Tuning a nanobody against a VapC family toxin

The starting design is a nanobody that lies across a mix of helix, strand and loop on a type II toxin-antitoxin system VapC family toxin from Streptosporangiaceae. All structures and binding outcomes here are computed predictions, and none has been measured.

Target sequence: MSAPAQERSSVRLLEEPEGPPLLPSTILIEAGWTINRHMGPAVHAQFLDLITEEFELVDLLPVDVRRMAELVRLYKDARLDPADVSVVAVAERLGITQIATIDRRDFTLIRPRHVSAFRLLPEVFV

Starting nanobody: DVQLQASGGGSVQAGGSLRLSCVASQNVSRFYVVGWYRQVPGSQRERVALIEKDRILYAGSVEGRFTISRDNAKNSIYLQMNNLKPEDSAVYYCRAINNNEYWGQGTQVTVSS

A model of the two together, with the target as the first chain:
């Protein structure tokens, strides 16, 4: 398993038809920790430089944190990844239905309140 | 707490235009997010347009036809709807978010072919 593959599994993006992908700031911190630990601070700094050029950051609002608490309680048996819960809350707030992620589990389990199901990218076929 | 009053709906023929207005009881500059949603009976509300800071998001089905804006001096949020289609018929709700989420009461838009 290479570091690039693990690095991609840490990144989750909110996708819109136009404009740059949106990166929740919670993912910035989680991915940054993984990159720094596995590839060192020089690569971590390069990642941070890329963020401002390729993505648009989206911060949490208090309404998102309350929604996250609701989701954690509702799905307590699934032990959802906290970063994934934050992505769902932001997506609901912004009305975004597409998520780019390699790790699909939590996003297939959670039923968002604004759409019947997320569209996960890349798509998976037989 | 916060009151949102939506207006400007009505009936129009396909290809026509309408301008929706939403007046807030607080200065609209104090909201992190403002937007317009619409709902057809039996469906969930869907995002039509939304402003967060400098970011504006539109539903793909309205891109290029609808324009969201806000006017801090008039404490208002607007949705200019051009080239209306029958599938745009719905109740339109304005939305605002600060530490809490607020919705307007809705205004009906009906587009006839």
């Amino acid at each position: 398993m290479s570091a690039p593959a693990q690095e991609r599994s840490s990144v989750r993006l909110l996708e819109e038809p136009e404009g740059p992908p949106l990166l929740p700031s919670t993912i910035l911190i989680e991915a940054g920790w993984t990159i720094n630990r596995h590839m060192g601070p020089a690569v971590h700094a390069q990642f941070l430089d890329l963020i401002t050029e390729e993505f648009e950051l989206v911060d949490l609002l208090p309404v998102d944190v309350r929604r996250m608490a609701e989701l954690v309680r509702l799905y307590k048996d699934a032990r959802l990844d906290p970063a994934d819960v934050s992505v769902v809350a932001v997506a609901e707030r912004l009305g975004i239905t597409q998520i780019a992620t390699i790790d699909r589990r939590d996003f297939t389990l959670i039923r968002p309140r604004h759409v019947s199901a997320f569209r996960l990218l890349p798509e998976v076929f037989v | 707490d916060v009151q949102l009053q939506a207006s400007g709906g009505g009936s129009v023929q396909a290809g026509g235009s309408l301008r929706l207005s939403c007046v807030a009881s607080q200065n609209v500059s104090r909201f992190y997010v403002v937007g317009w949603y619409r709902q057809v009976p039996g469906s969930q509300r869907e995002r039509v347009a939304l402003i967060e800071k400098d970011r504006i998001l539109y539903a793909g089905s309205v891109e290029g036809r609808f324009t969201i804006s806000r006017d801090n001096a008039k404490n208002s949020i607007y949705l200019q709807m051009n080239n209306l289609k029958p599938e745009d018929s719905a109740v339109y709700y304005c939305r605002a978010i600060n530490n809490n989420e607020y919705w307007g009461q809705g205004t009906q838009v009906t587009v006839s072919s």

Residues are numbered sequentially along each chain, with no antibody numbering scheme. In CDR1, the binder's Y32 rests on target L61. In CDR2, L50 sits against target L94, E52 forms a salt bridge with target R93, R55 forms one with target E56, and L57 leans on target E16. CDR3 brings R95, I97 and N99 to the target helices around V63, R66 and R93. The framework joins in too, with Q44 reaching the backbone of target R113 and V115, and R47 pairing with target E16.

Each mutant is made from the best design so far, which we call the template, and is compared with it.

We begin with I97V, which shows a predicted loss of affinity relative to the template. The binder's I97, in CDR3, lies against target V63 and the side chain of R93. Valine keeps the branched, hydrophobic character but is a carbon shorter, so it may not fill that space. The mutant has no reliable pose in which to check.

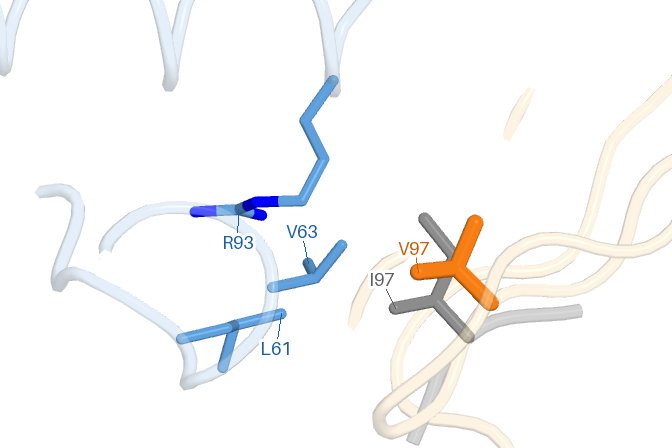
I97V near target L61, V63 and R93, with the old side chain in gray, the new one in orange and the target's residues in blue. Throughout, dashed lines are the polar contacts of just the one model drawn; the text counts only contacts that most of the models share.

Making E52N and L57I together in CDR2 lowers predicted affinity. Asparagine removes the charge that pairs with target R93, while isoleucine reshapes the side chain resting on target E16. The complex is too uncertain to show new contacts, and either change could be responsible.

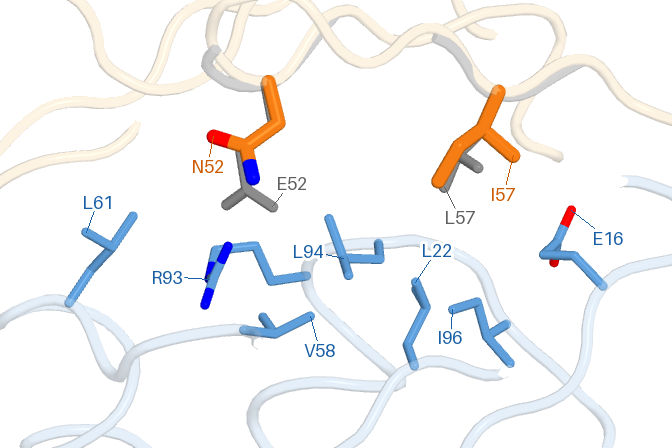
E52N and L57I laid onto the template's pose, with target E16, V58, R93 and L94 among the residues drawn.

With E52T alone, expected affinity is diminished. Threonine is short and neutral, so it cannot reproduce the glutamate's salt bridge to target R93. No dependable pose emerges, but a reasonable reading is that this template needs the charge pair or something to make up for it.

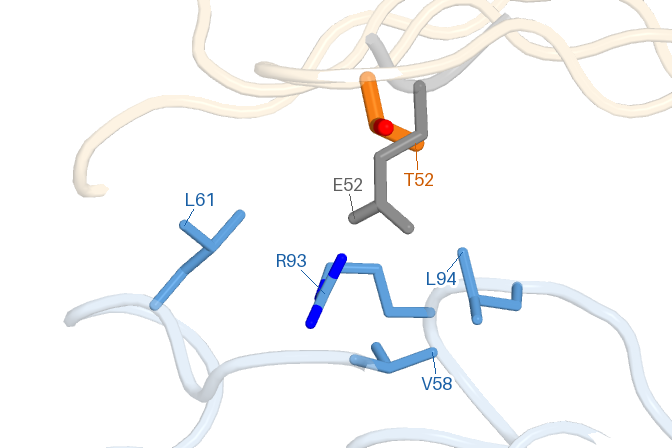
E52T beside target V58, L61, R93 and L94.

Compared with the template, the binder carrying E101N loses predicted affinity. E101, in CDR3, only grazes target R113, and the mutant cannot be placed with confidence. Opposite charges attract without close contact, so neutralizing the glutamate may matter more than that slight touch suggests.

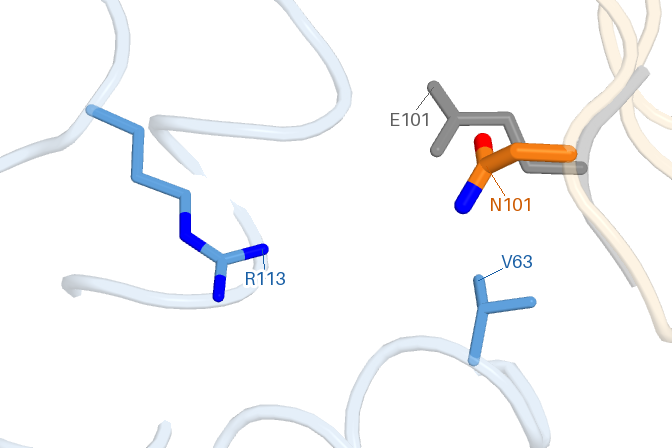
E101N with target V63 and R113.

The pair R55Y and N100S gives a drop in modelled affinity. The binder's R55 does several jobs along a target strand: it lies against L22 and E56, pairs with the charge of E56, and hydrogen bonds to the backbone of target L57. Tyrosine cannot supply that positive charge. N100, in CDR3, merely brushes target R66, which makes R55Y the likelier cause, though the mutant has no clear pose and does not separate the changes.

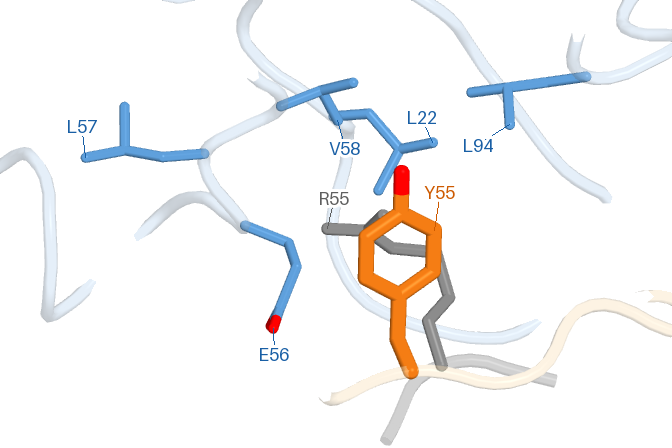
R55Y beside target L22, E56, L57 and V58.

For E52R, predicted affinity falls below the template's. The change puts a positive side chain where a negative one paired with target R93, and also next to the binder's own R55. Repulsion is a plausible explanation, although the model offers no trustworthy arrangement to confirm it.

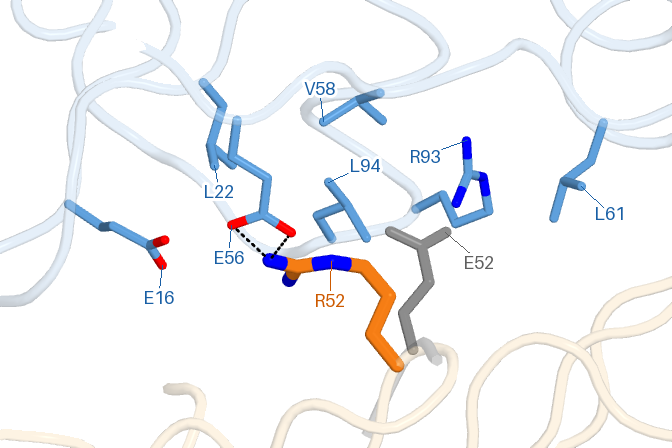
E52R among target E56, V58, L61, R93 and L94.

Against the template, R55T shows a computed loss of affinity, again without a settled pose. This time the arginine is replaced on its own. Threonine has neither the charge to pair with target E56 nor the same reach toward the strand's backbone, which supports the idea that the long, basic side chain helps hold CDR2 in place.

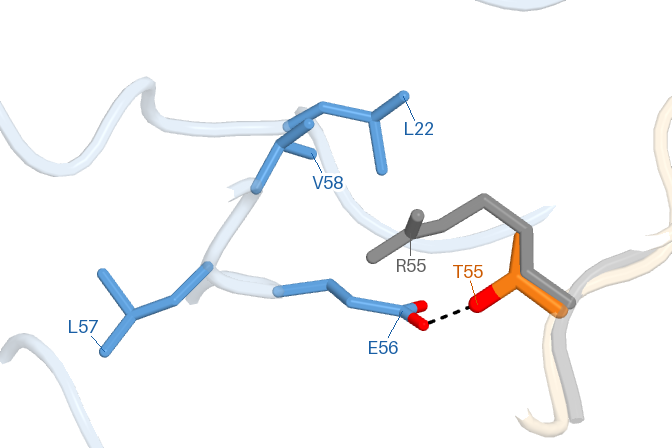
R55T with target L22, E56, L57 and V58.

V33T, in CDR1, brings a gain in predicted affinity and becomes the template. Threonine is about the size of valine, with a hydroxyl in place of a methyl group. Both make only glancing contact with target L61 and R93, and elsewhere the binder's R55 slips off target L22. A polar group may be more comfortable beside an arginine, but the contacts do not explain the gain.

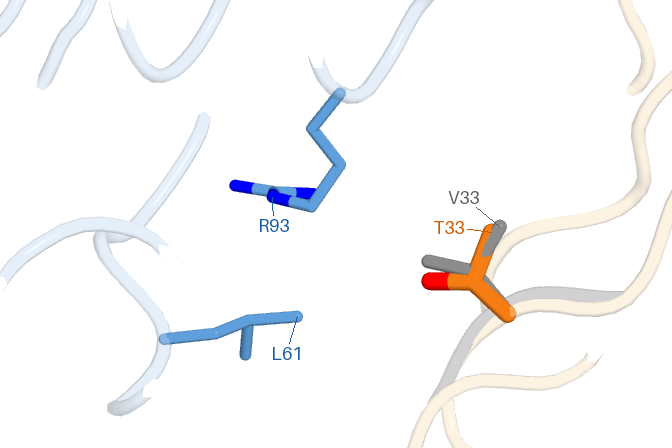
V33T next to target L61 and R93.

With E52L on this template, expected affinity is sharply diminished. Leucine might seem a fit for nearby target V58 and L94, but it gives up the salt bridge to target R93, and no convincing pose remains. A hydrophobic side chain of this size apparently cannot make up for leaving that arginine without its partner.

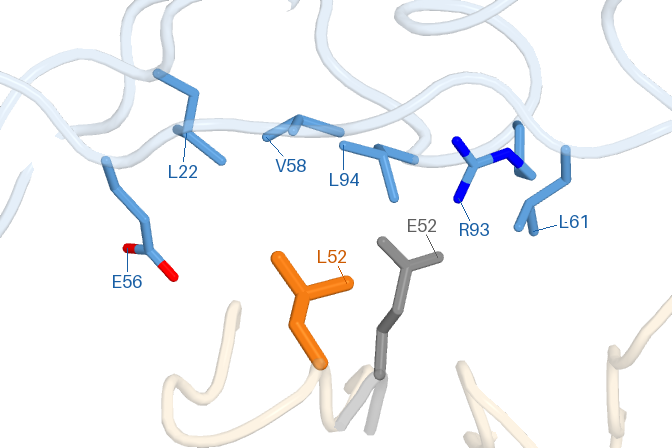
E52L with target V58, L61, R93 and L94 among its neighbors.

The binder carrying R55V and N98I has lower predicted affinity than the template. Valine still touches target E56, but the salt bridge and the hydrogen bond to the backbone of target L57 are gone. In CDR3, N98 skims target V63, whereas I98 makes no lasting contact.

The rest of the interface shifts as well. The binder's Y32 and K53 pick up polar contacts with target D59 and its L57 reaches target I96, while Q44 lets go of target V115 and S116. The outcome fits the other replacements of R55, though N98I may contribute.

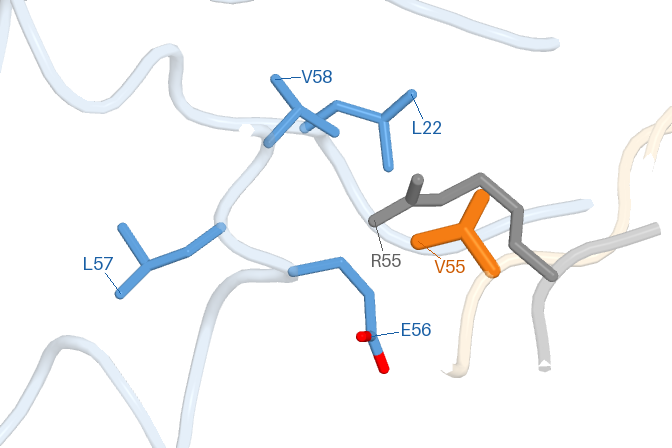
R55V beside target L22, E56, L57 and V58.

Combining L57I with N100Q reduces modelled affinity. In this template the binder's L57 rests on target L94 and N100 hydrogen bonds to target R66. Afterward, isoleucine only brushes target E16, and the longer glutamine keeps just a faint contact with R66. Both changes are chemically conservative and both give up a contact, so neither can be singled out.

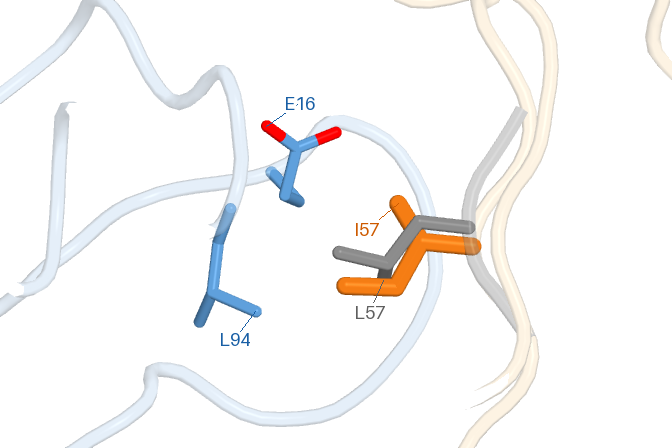
L57I with target E16 and L94.

I97V, now tried alongside T33, again leaves predicted affinity below the template's. This time there is a pose to read. Isoleucine sits against both target V63 and R93, while valine hardly reaches V63 and loses R93. The extra carbon seems to be what lets this position span the gap.

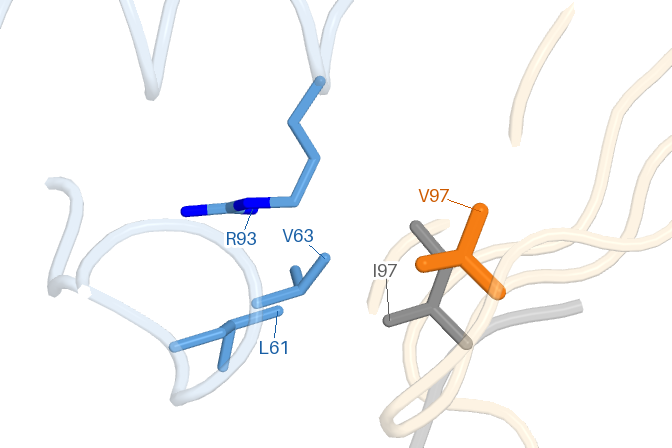
I97V with target L61, V63 and R93.

Relative to the template, the mutant with T33Y and L50W shows a large predicted loss of affinity. T33 sits at the edge of target L61 and R93, and L50 lies against target L94. Both become much larger aromatics, and the model finds no reliable way to seat the binder. Crowding is a likely cause, at either position or both.

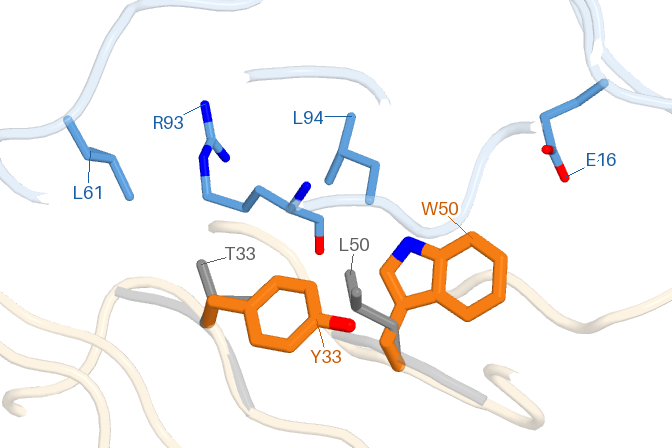
T33Y and L50W laid onto the template's pose, with target E16, L61, R93 and L94.

Y32D together with N100Y raises predicted affinity, and both changes are carried forward. In CDR1, aspartate keeps the tyrosine's contact with target L61 and adds a salt bridge to target R93. In CDR3, Y100 trades a hydrogen bond for packing against target R66, a common pairing of an aromatic ring with arginine.

Nearby, the binder's T33 now hydrogen bonds to target R93 and E52 touches target L94. R55 regains target L22 while packing less against E56. The fuller polar surround for R93 is an appealing explanation, but neither change is tested alone.

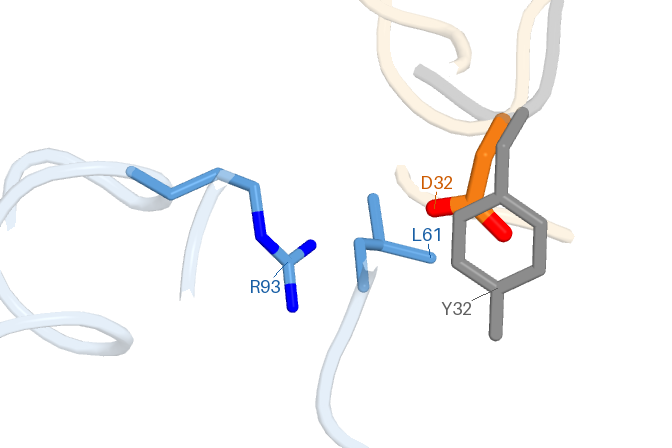
Y32D beside target L61 and R93.

With L57I on its own, expected affinity is greatly diminished. The binder's leucine now lies against target E16, L94 and I96. Isoleucine keeps only E16, and renewed packing of the binder's R55 on target E56 does not rescue it. The two side chains have the same atoms, but isoleucine branches closer to the backbone, which probably keeps it from the hydrophobic patch. This also makes L57I a credible contributor to the earlier losses that included it.

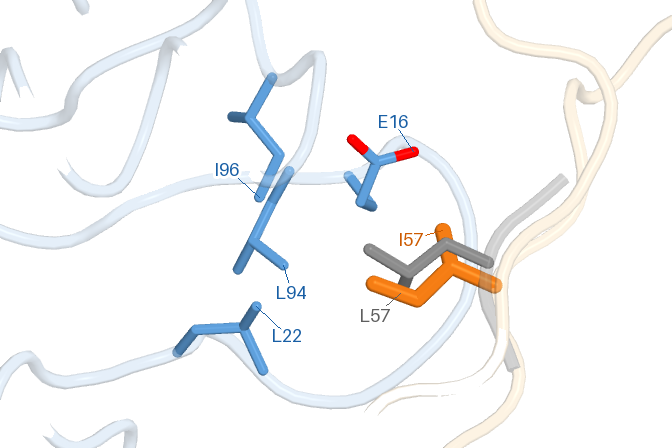
L57I with target E16, L22, L94 and I96.

In comparison to the template, the binder carrying E52Y gains predicted affinity, and the change is kept. Tyrosine gives up the salt bridge to target R93, retains contact with L94 and extends onto V58. The binder's R55 also moves, leaving the backbone of target L57 to lie against G19 and hydrogen bond to the backbone of E18 and P20.

Why does this replacement fare well when asparagine, threonine, arginine and leucine do not? Those are tried before D32 arrives to give target R93 another acidic partner, so position 52 may now be free to do a different job. The ring may also simply fit better. Tyrosine is never tried without D32, so both readings remain open.

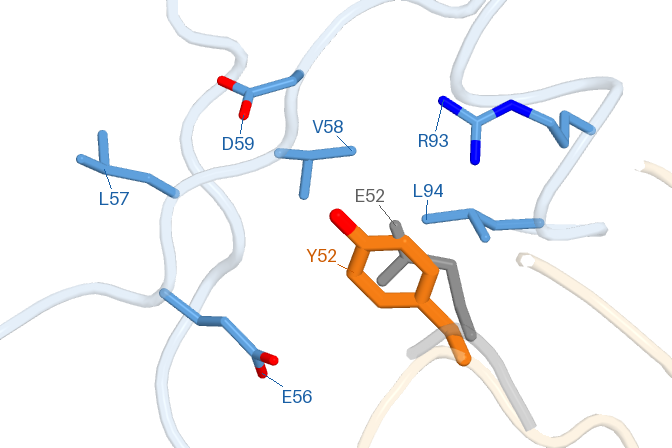
E52Y with target V58, R93 and L94 among the surrounding residues.

That mutant is the best design overall, carrying Y32D, V33T, E52Y and N100Y. Its predicted affinity is far better than that of the starting design, and its modelled interface is moderately confident.

Final nanobody: DVQLQASGGGSVQAGGSLRLSCVASQNVSRFDTVGWYRQVPGSQRERVALIYKDRILYAGSVEGRFTISRDNAKNSIYLQMNNLKPEDSAVYYCRAINNYEYWGQGTQVTVSS

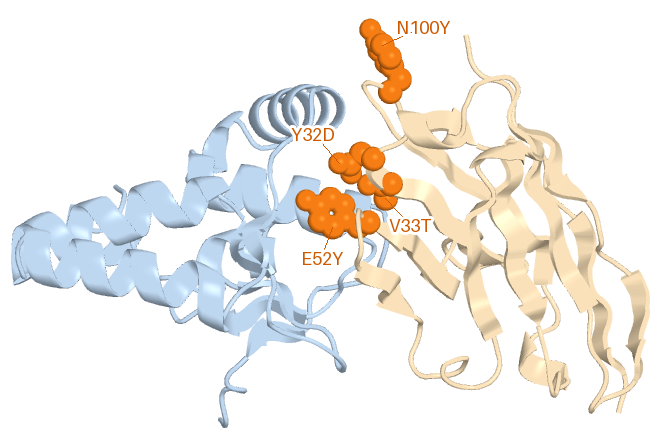
The whole final complex, with the target in pale blue, the binder in pale orange and the side chains that differ from the start as orange spheres.

The predictions favor a binder that surrounds target R93 with an acidic partner at position 32, a small hydroxyl side chain at 33 and an isoleucine at 97 long enough to reach it. Beside that, they favor covering the hydrophobic patch of target V58, L94 and I96 with leucine at 50, tyrosine at 52 and leucine at 57. Position 55 does best as arginine, pairing with target E56 and bonding to nearby backbone. An aromatic ring at 100 is compatible with target R66, though its own contribution is not isolated. The binder's Q44, R47, R95 and N99 add hydrogen bonds to the target backbone, and R47 pairs with target E16, but none of these is varied.

The predictions argue against removing the acid at 52 while target R93 has no other, replacing R55, neutralizing E101, or putting bulky aromatics at 33 and 50 together. They also warn against treating similar hydrophobic side chains as interchangeable, since both valine at 97 and isoleucine at 57 cost predicted affinity.